An Antibody Fv on the Acidic, Aromatic Face of an SRPBCC Domain-Containing Protein

The surface covered here combines an acidic loop, a cluster of exposed aromatic rings and the helices beside them. It belongs to an SRPBCC domain-containing protein from Paeniglutamicibacter, and the binder is an antibody Fv. All structures, contacts, gains, losses and neutral results below are computational estimates, not measurements. Residues are numbered sequentially along each chain shown.

Target sequence: MIKPYGSLESTTDGVRITIERHTTHDPQQLWEAFTTAPGLAGWVGILRGSTEGGDLTFSMVEDDVEATPADVQILRCRAPHELSLSTVSEYGSWNLGWEISGTPGAGIIRFTQDLGPGEDPSSIGPGWEYYLERALVHLRGGDVTTVQWDQYYPALAPSYTTTDH
Starting heavy and light chains: VH: QVQLVESGGGSVQPGRSLRLSCEASGFTISSYDMHWVRQPPGKGLEWVSSIEGNSGTTAYADSVKGRFTISRDNARNSLYLQMNSLRLEDTAFYYCAKGFLFFKFVSYLMKYWGQGTLVTVSS VL: QSVLTQPPSASGTPGQRVTISCSGSSSISDKVDIYWYQQLPGTAPKLLIYRNSGRLSGVPDRFSGSRSGTSASLAISGLRSEDEADYYCAADLRSPSEIAVFGTGTKVTVL

Backbone model:
């Protein structure tokens, strides 16, 4: 049984997903894996366009199929430590944060996603647990397809469910 | 490998009921959205019903709403379609299909299909 | 109800290019993605093209999809005898009463 690395907490405007992974990689390796097109292609999807062109888009990939592209707006970038961004597509928008810290050989990646009222984290949280594990497998030079979706969802959904009465 | 095997088809009279089954292997059925699609002999494809992975939320085409019920049994890794008050126009091959993933922001269209089971409704 | 209209048939000789159109009724947004399925005789449909023009791994590159406004097309270049099949476009509508709609279907004959 997989135990979640992340948690759900209340915020003033909604809820926040936070997932933190402690790794044996350098912080710079984490930065490249999480913020560059070649890095992202190894574990999650395809980044196209450029910050300079204002045409940056991202598509998640599953089973050789690209999802609907989302427009990406960089909100804050302080390489190699911090990236916050928003994504917008026909199907909704996300507010994401990446923080990278630690020392050489002991890098830490901290992911956050802020959700508004009415947004349901129960599928989003397990999805990021799954993809972050794929990222770490990729960084080790392993085969990301060995990470099995069925171990994350719906198994971790209760860990990411808000308690409403 | 992903495999879907439908069963339970047959010949019945109008007004009667049948229950279709779809046994899944190579994946956990509750981790994905699942669908029934039908095809009258010699005619085109028609979406019938869907069930979401975690929530179990169901959807139905207007032509079957109130008569058909989609369900699943996670212990048997199986999807079902209970078809009540069958009509002549329900005659078709019925396919079980698996979507790509549960993500709401990715397409739900069907990638993997079973072989189909024939339902014939006739007097 | 949403409708995707295709020509009932198309034909060509080996090596030729065949194009199949898919036109959506006014209820189908031009932002809705179009998919293409191949159905060989006696078999279940097989997905060839996703989201207008994406080709799945293992699908020959002689199959290509395109989209212009509310219309979509599937092209088969270098036609081969094994391409003789029915072809369906489809739309992911995500409506509770209409999750998906399939086109009327095109039978491709290789002469």
């Amino acid at each position: 049984m997989i135990k979640p690395y992340g948690s759900l907490e209340s915020t003033t405007d909604g809820v926040r997903i936070t997932i933190e992974r402690h790794t044996t990689h350098d912080p710079q390796q984490l930065w490249e894996a999480f913020t560059t097109a070649p890095g992202l292609a190894g574990w999650v999807g395809i980044l196209r366009g450029s910050t300079e062109g204002g045409d940056l888009t991202f598509s998640m990939v599953e089973d050789d199929v690209e999802a609907t592209p989302a427009d990406v707006q960089i909100l804050r970038c302080r390489a190699p430590h911090e990236l916050s961004l928003s994504t917008v597509s026909e199907y909704g928008s996300w507010n994401l944060g990446w923080e990278i810290s630690g020392t050489p050989g002991a890098g830490i990646i901290r992911f956050t996603q802020d959700l508004g009222p009415g947004e349901d984290p129960s599928s989003i949280g397990p999805g990021w647990e799954y993809y972050l594990e794929r990222a770490l497998v990729h960084l080790r030079g392993g085969d990301v397809t060995t990470v099995q979706w069925d171990q994350y969802y719906p198994a971790l959904a209760p860990s990411y469910t808000t308690t409403d009465h | 490998q992903v495999q879907l095997v439908e069963s339970g088809g047959g010949s019945v009279q109008p007004g009667r009921s049948l229950r279709l089954s779809c046994e899944a292997s190579g994946f956990t059925i509750s981790s994905y959205d699942m669908h029934w699609v039908r095809q009258p002999p010699g005619k085109g494809l028609e979406w019938v019903s869907s069930i979401e992975g975690n929530s179990g939320t169901t959807a139905y085409a207007d032509s079957v709403k109130g008569r058909f019920t989609i369900s699943r049994d996670n212990a048997r890794n199986s999807l079902y379609l209970q078809m009540n008050s069958l009509r002549l126009e329900d005659t078709a091959f019925y396919y079980c299909a698996k979507g790509f993933l549960f993500f709401k922001f990715v397409s739900y269209l069907m990638k993997y299909w079973g072989q189909g089971t024939l339902v014939t409704v006739s007097s | 109800q949403s409708v995707l209209t295709q020509p009932p048939s198309a034909s060509g000789t080996p090596g030729q290019r065949v194009t199949i159109s898919c036109s959506g009724s006014s209820s189908i947004s031009d932002k809705v993605d179009i998919y293409w399925y191949q159905q060989l005789p006696g078999t279940a449909p097989k997905l060839l093209i996703y989201r207008n023009s994406g080709r799945l791994s293992g699908v020959p590159d002689r199959f290509s999809g395109s989209r212009s406004g509310t219309s979509a097309s599937l092209a088969i270049s270098g036609l081969r005898s094994e391409d003789e099949a029915d072809y369906y476009c489809a739309a992911d509508l995500r409506s509770p009463s209409e999750i998906a709609v399939f086109g009327t279907g095109t039978k491709v004959t290789v002469l």

On the target, E62, D63, D64 and E66 supply negative charge around V65, while W94, Y131 and W149 offer aromatic surface. D150, Y153 and P154 form a further edge. In the starting model, heavy-chain F103 lay against G127, Y131 and W149, and K111 paired its charge with D63. Heavy-chain T28, S31 and N54 worked along the D150 to P154 edge, while light-chain Y50 and R51 covered the stretch from V65 to T68.

The first variant combined heavy-chain F103I with light-chain Y50K. F103 had filled the aromatic site between G127, Y131 and W149; Y50 had rested on V65 and E66. Computed binding went down sharply, and the parent sequence stayed as it was. The model could not place this variant reliably, so its new contacts cannot be read. Losing two aromatic rings is a plausible cause, but the swaps were not separated.

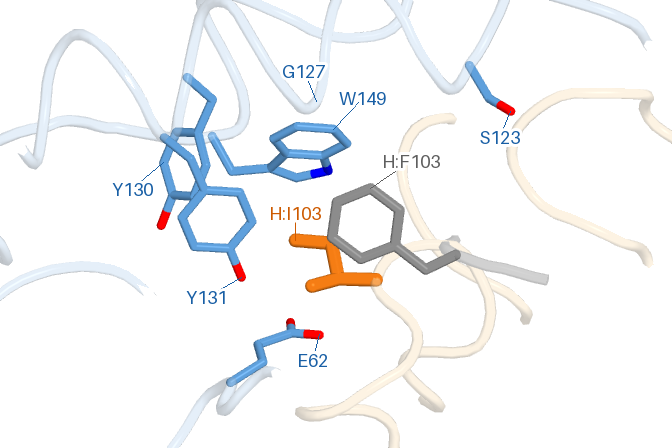
Heavy-chain F103I laid onto the earlier design's pose, with the old side chain in gray, the new one in orange and target residues including G127, Y131 and W149 in blue. Here and below, any dashes link polar atoms that lie close in one sampled model; the text counts only contacts that most of the models share.

Next came heavy-chain K104T alone. K104 had only brushed Y91 on the target. The predicted effect was neutral, and the swap was not kept. T104 reached M60, E62 and Y131 and hydrogen-bonded to E62, but S31 lost its backbone hydrogen bond to W149 and Y32 lost its contact with that ring. These gains and losses may have offset each other.

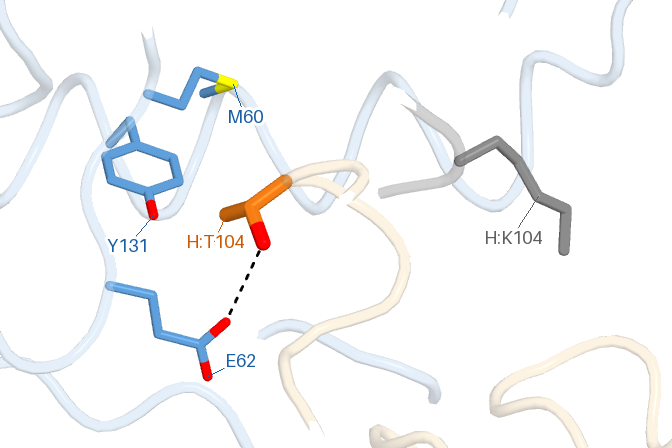
Heavy-chain K104T, with the old binder laid onto the new pose, near target residues M60, E62 and Y131.

A triple variant joined heavy-chain S31W and F103I to light-chain Y50L. S31 had made a backbone hydrogen bond to W149, and its side chain had bonded to the backbone of Y153. F103 and Y50 had the roles already described. The variant scored far below the parent sequence, which was retained. Again no dependable pose emerged. Tryptophan's bulk at position 31 and the lost rings at the other two are all possible causes.

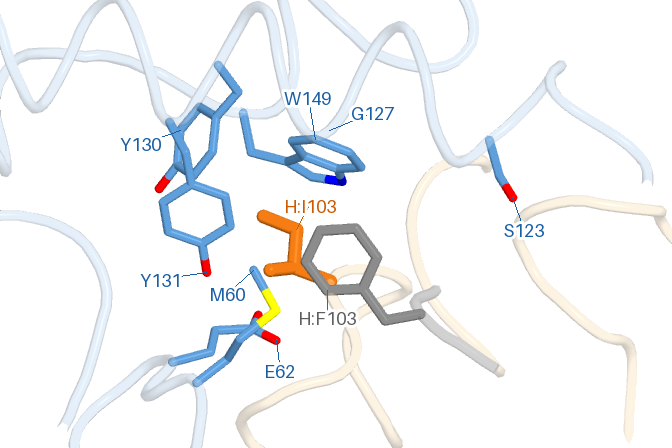
Heavy-chain F103I laid onto the earlier design's pose, near target residues M60, E62, Y131 and W149.

Heavy-chain F100L and F102H were then tried together. F100 had touched V65, while F102 had lain against S123, W149 and Y153. Computed binding went up, and both swaps were carried forward. L100 covered E62 and V65, whereas H102 kept only Y153. Elsewhere, heavy-chain K104 reached W94 and L109 reached V65, though light-chain R51 lost a hydrogen bond to the backbone of A67. Leucine probably suited V65 because it is still nonpolar, but the pair's benefit cannot be divided.

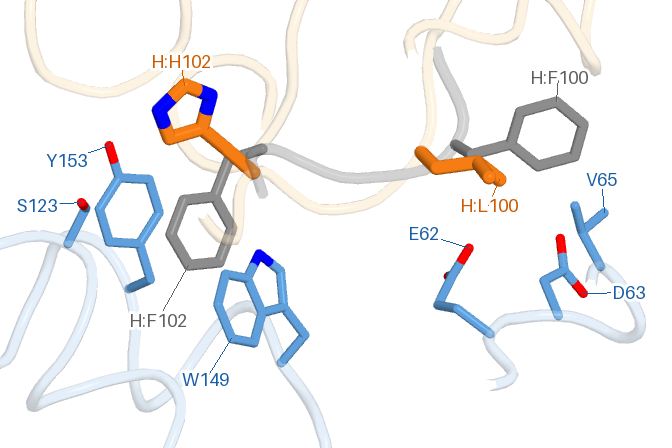
Heavy-chain F100L and F102H near target residues E62, V65, W149 and Y153.

Heavy-chain L101P followed. L101 had sat against E62 and W149. The predicted effect was close to nil, and the parent sequence kept its leucine. P101 touched the same two residues, which fits the neutral result. Nearby, Y32 gained contact with D150 while H102 lost Y153.

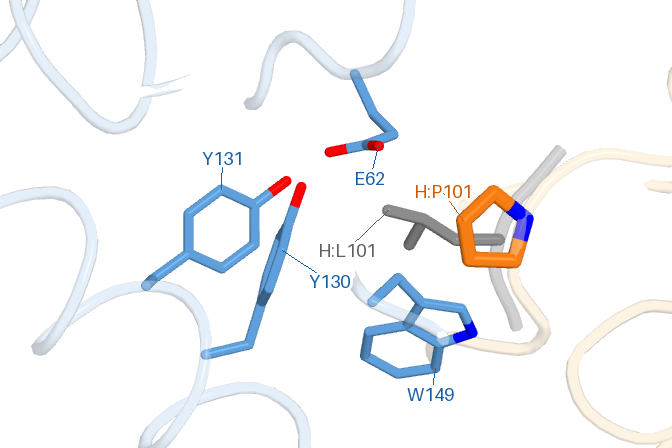
Heavy-chain L101P near target residues E62, Y130, Y131 and W149.

On the light chain, L56P replaced a residue that had grazed D64 and V65. The variant scored level with the parent sequence and was not adopted. P56 stayed only lightly in contact with D64, and light-chain K31 moved against E90. With so little contact before or after, position 56 probably had little influence.

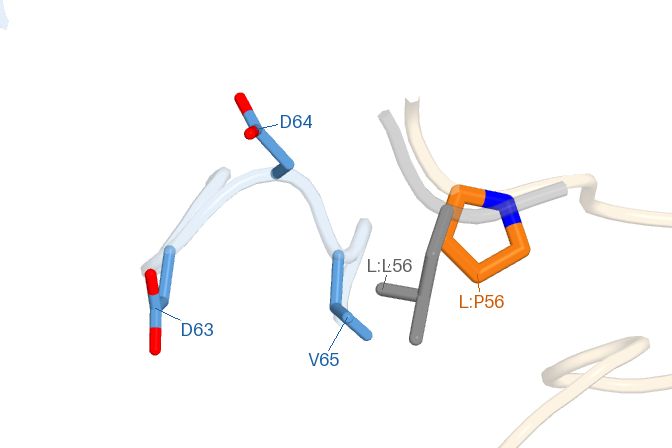
Light-chain L56P near target residues D63, D64 and V65.

Another triple variant carried heavy-chain L101V and Y112N with light-chain R51Y. L101 had touched E62 and W149, and Y112 had hydrogen-bonded to D63. R51 had formed a salt bridge with E66, bonded to its backbone and rested on P69. Computed binding fell steeply, and none of the three was kept. V101 held only W149, N112 had no lasting contact, and Y51 lay on T68 and P69. Losing R51's positive charge beside E66 is one likely contributor among three.

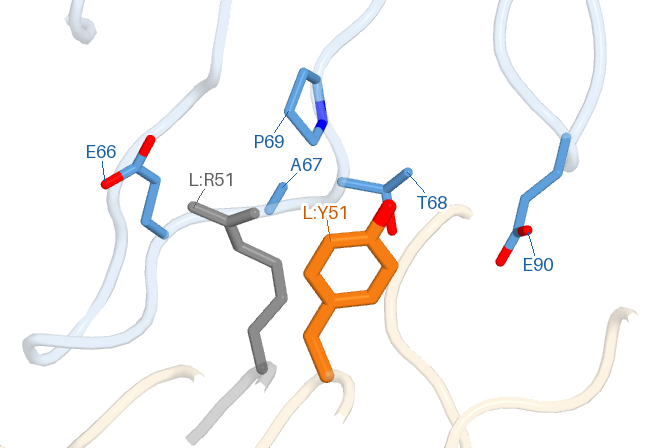
Light-chain R51Y near target residues E66, A67, T68 and P69.

Heavy-chain T28S was next paired with N54V. T28 had held D150 through both its backbone and its side chain; N54 had made a backbone hydrogen bond to Y153 and covered Y153 and P154. The predicted effect was strongly negative, leaving the parent sequence unchanged. S28 kept the backbone bond but not the side-chain one, and V54 touched only Y153. S31 and Y32 also lost contacts with D150. This thinner polar network may explain the drop, though neither swap was isolated.

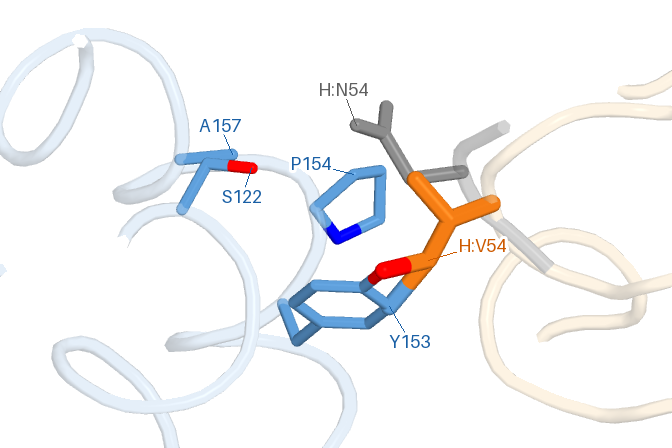
Heavy-chain N54V near target residues S122, Y153, P154 and A157.

Heavy-chain S31A was a single swap. S31 had made a backbone hydrogen bond to W149, touched D150 and used its side chain to bond to the backbone of Y153. The variant scored below the parent sequence, so serine remained. A31 preserved the first two contacts and lost the third. Since alanine has no hydroxyl group, that missing bond is the likeliest reason.

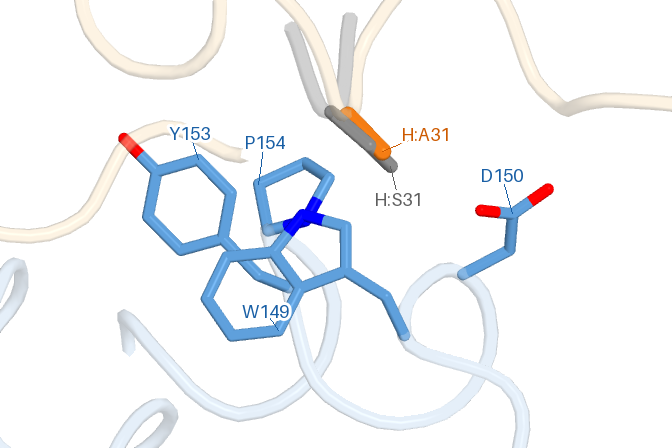
Heavy-chain S31A near target residues W149, D150, Y153 and P154.

Three heavy-chain swaps, T28S, G53A and K104T, were then combined. T28 had its paired bonds to D150, G53 had skimmed Y153, and K104 had touched W94 and formed a salt bridge with E119. Computed binding went up, and all three were carried forward. S28 kept its backbone bond, A53 still skimmed Y153, and T104 moved against M60. L101 gained a backbone hydrogen bond to E62, but Y32, N54 and light-chain R51 each lost a polar contact. The contact list therefore does not explain the gain, and no single swap can claim it.

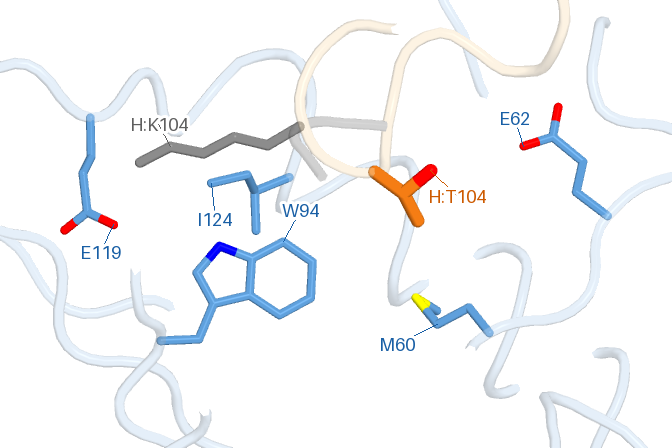
Heavy-chain K104T near target residues M60, E62, W94 and E119.

Heavy-chain V106E came next, at a position where valine had no lasting contact. The predicted effect was neutral, and valine stayed. E106 met A67 and hydrogen-bonded to both the backbone and side chain of T68. Its negative charge, close to an acidic loop, may have cancelled that benefit.

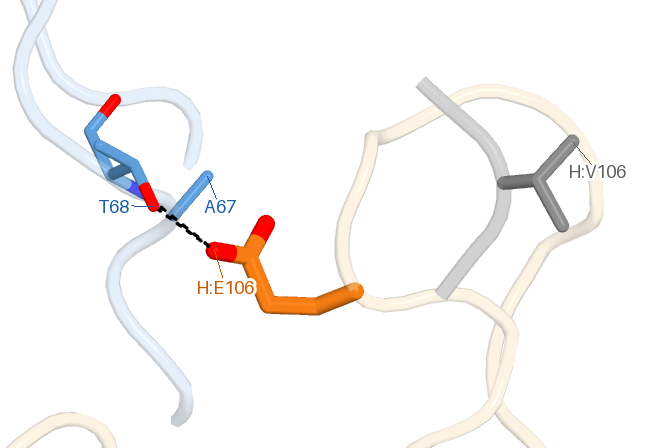
Heavy-chain V106E, with the old binder laid onto the new pose, near target residues A67 and T68.

The following variant joined heavy-chain S31Y and F105M with light-chain K31R. S31 still had its bonds to W149 and Y153, F105 had rested on Y91, and K31 had lightly approached E90 and Y91. The variant scored far below the parent sequence, and nothing was kept. Its pose was too uncertain to interpret. Tyrosine's size at heavy-chain position 31 is a reasonable suspect, but not an isolated one.

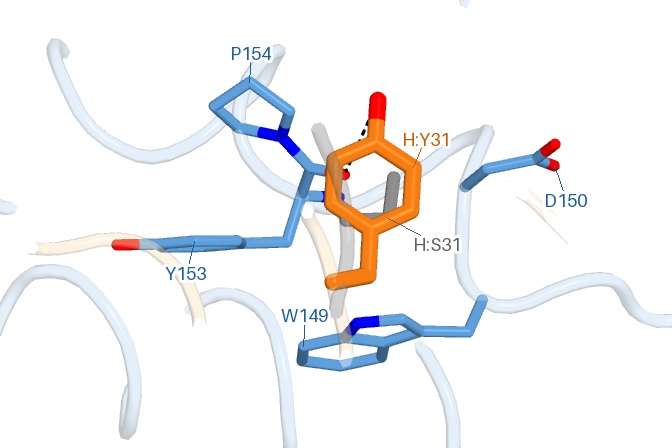
Heavy-chain S31Y near target residues W149, D150, Y153 and P154.

Heavy-chain S31Q and N54W were tested together. S31 had its usual polar contacts, and N54 had covered Y153 and P154. Computed binding dropped heavily, and both swaps were set aside. The pose was again unreliable. Both new side chains are larger, so crowding along this edge is a fair inference.

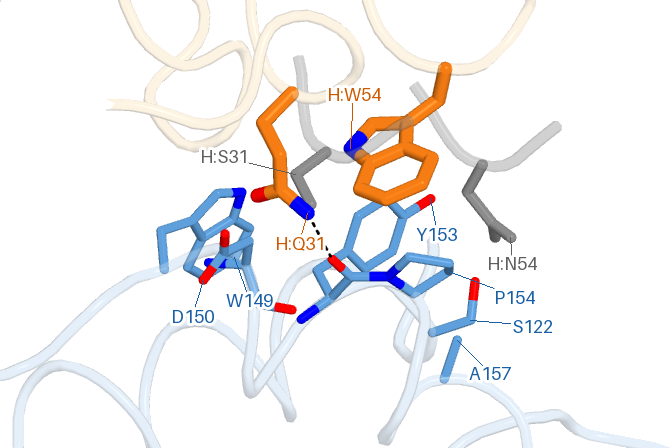
Heavy-chain S31Q and N54W near target residues W149, D150, Y153 and P154.

Heavy-chain L101P then returned, now in the changed parent sequence. Here L101 had made a backbone hydrogen bond to E62 and touched E62, Y130, Y131 and W149. This time the predicted effect was positive, and proline was carried forward. P101 kept E62 and W149 but gave up the rest. Y32 regained its hydrogen bond to D150, which may have helped, though several neighbouring contacts disappeared. The same swap had been neutral earlier, so its value seems to depend on the surrounding sequence.

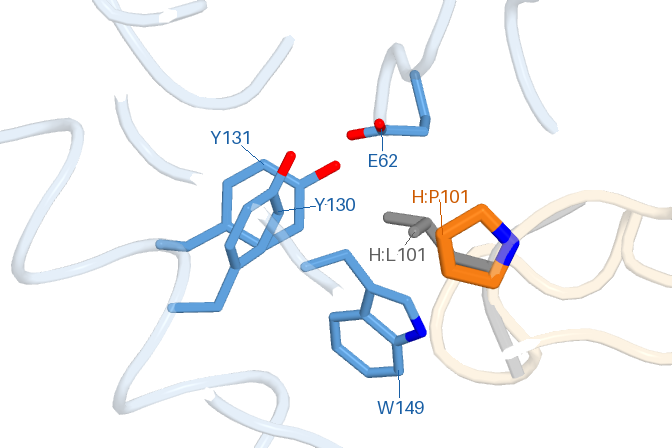
Heavy-chain L101P near target residues E62, Y130, Y131 and W149.

Heavy-chain S31A, N54V and V106E were next combined. S31 and N54 had their familiar contacts along the D150 to P154 edge, and V106 now touched V65. Computed binding went down by a large margin, and the parent sequence stood. A31 lost the side-chain bond to Y153, V54 lost P154, and E106 shifted to Y91. Y32 also let go of D150. Reduced polar contact at this edge is a likely factor, but the shares are unknown.

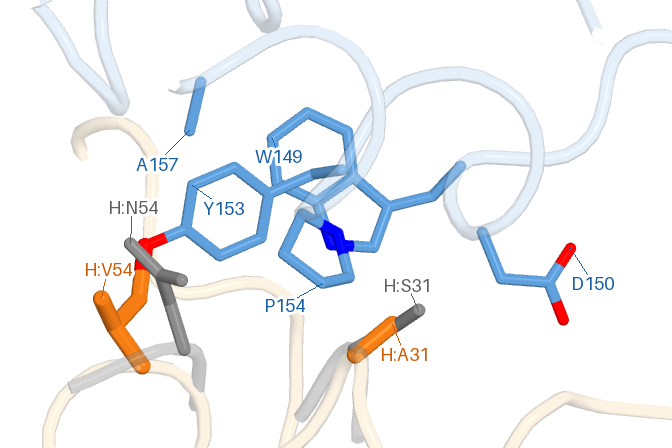
Heavy-chain S31A and N54V near target residues W149, D150, Y153 and P154.

Finally, heavy-chain N54F was paired with P101A. N54 had covered Y153 and P154; P101 had touched E62 and W149. The variant scored below the parent sequence, and neither swap was kept. F54 added A157 to its contacts, while A101 gained a backbone hydrogen bond to E62 but otherwise met only W149. Y32 lost contact with D150, and light-chain S57 lost a backbone bond to D64. More contact at position 54 evidently did not ensure a better prediction.

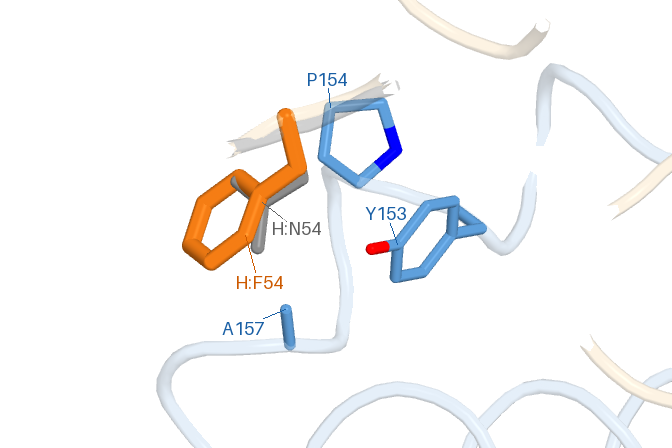
Heavy-chain N54F near target residues Y153, P154 and A157.

The best design was therefore the parent sequence with proline at heavy-chain position 101. It carried T28S, G53A, F100L, L101P, F102H and K104T, all in the heavy chain, and its computed binding stood far above that of the start.

Final heavy and light chains: VH: QVQLVESGGGSVQPGRSLRLSCEASGFSISSYDMHWVRQPPGKGLEWVSSIEANSGTTAYADSVKGRFTISRDNARNSLYLQMNSLRLEDTAFYYCAKGLPHFTFVSYLMKYWGQGTLVTVSS VL: QSVLTQPPSASGTPGQRVTISCSGSSSISDKVDIYWYQQLPGTAPKLLIYRNSGRLSGVPDRFSGSRSGTSASLAISGLRSEDEADYYCAADLRSPSEIAVFGTGTKVTVL

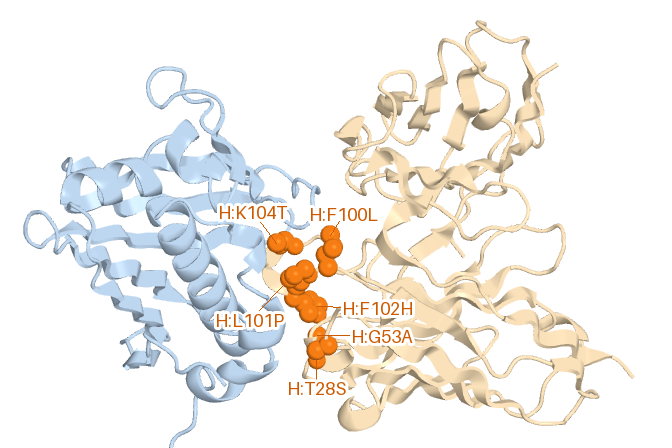
The whole final complex, with the target in pale blue, the binder in pale orange and the side chains that differ from the start as orange spheres.

For this target, the predictions favor an aromatic side chain at heavy-chain position 103, where F103 met M60, W94, Y131 and W149 in the final model. Isoleucine there appeared only in variants with large losses, always beside other swaps. Heavy-chain position 31 favors a small side chain that can hydrogen-bond: alanine alone lowered the prediction, and larger replacements appeared only in combinations that fell sharply. N54 is best kept, since valine, tryptophan and phenylalanine all came with losses, though never alone.

Around the acidic loop, positive charge and hydrogen-bonding groups fit best. Heavy-chain K111 and Y112 served D63, and light-chain R51 served E66; the one variant altering Y112 and R51 lost heavily, with a third swap present. Light-chain Y50 also looks worth keeping, on similarly shared evidence. Heavy-chain position 100 accepted leucine against V65, and position 101 accepted proline, with a benefit that depended on context. Positions 104 and 106 were more tolerant: threonine and glutamate, respectively, were neutral when tried alone. The predictions advise against trimming the aromatic core, crowding position 31 or giving up the polar contacts with D63, E66 and Y153.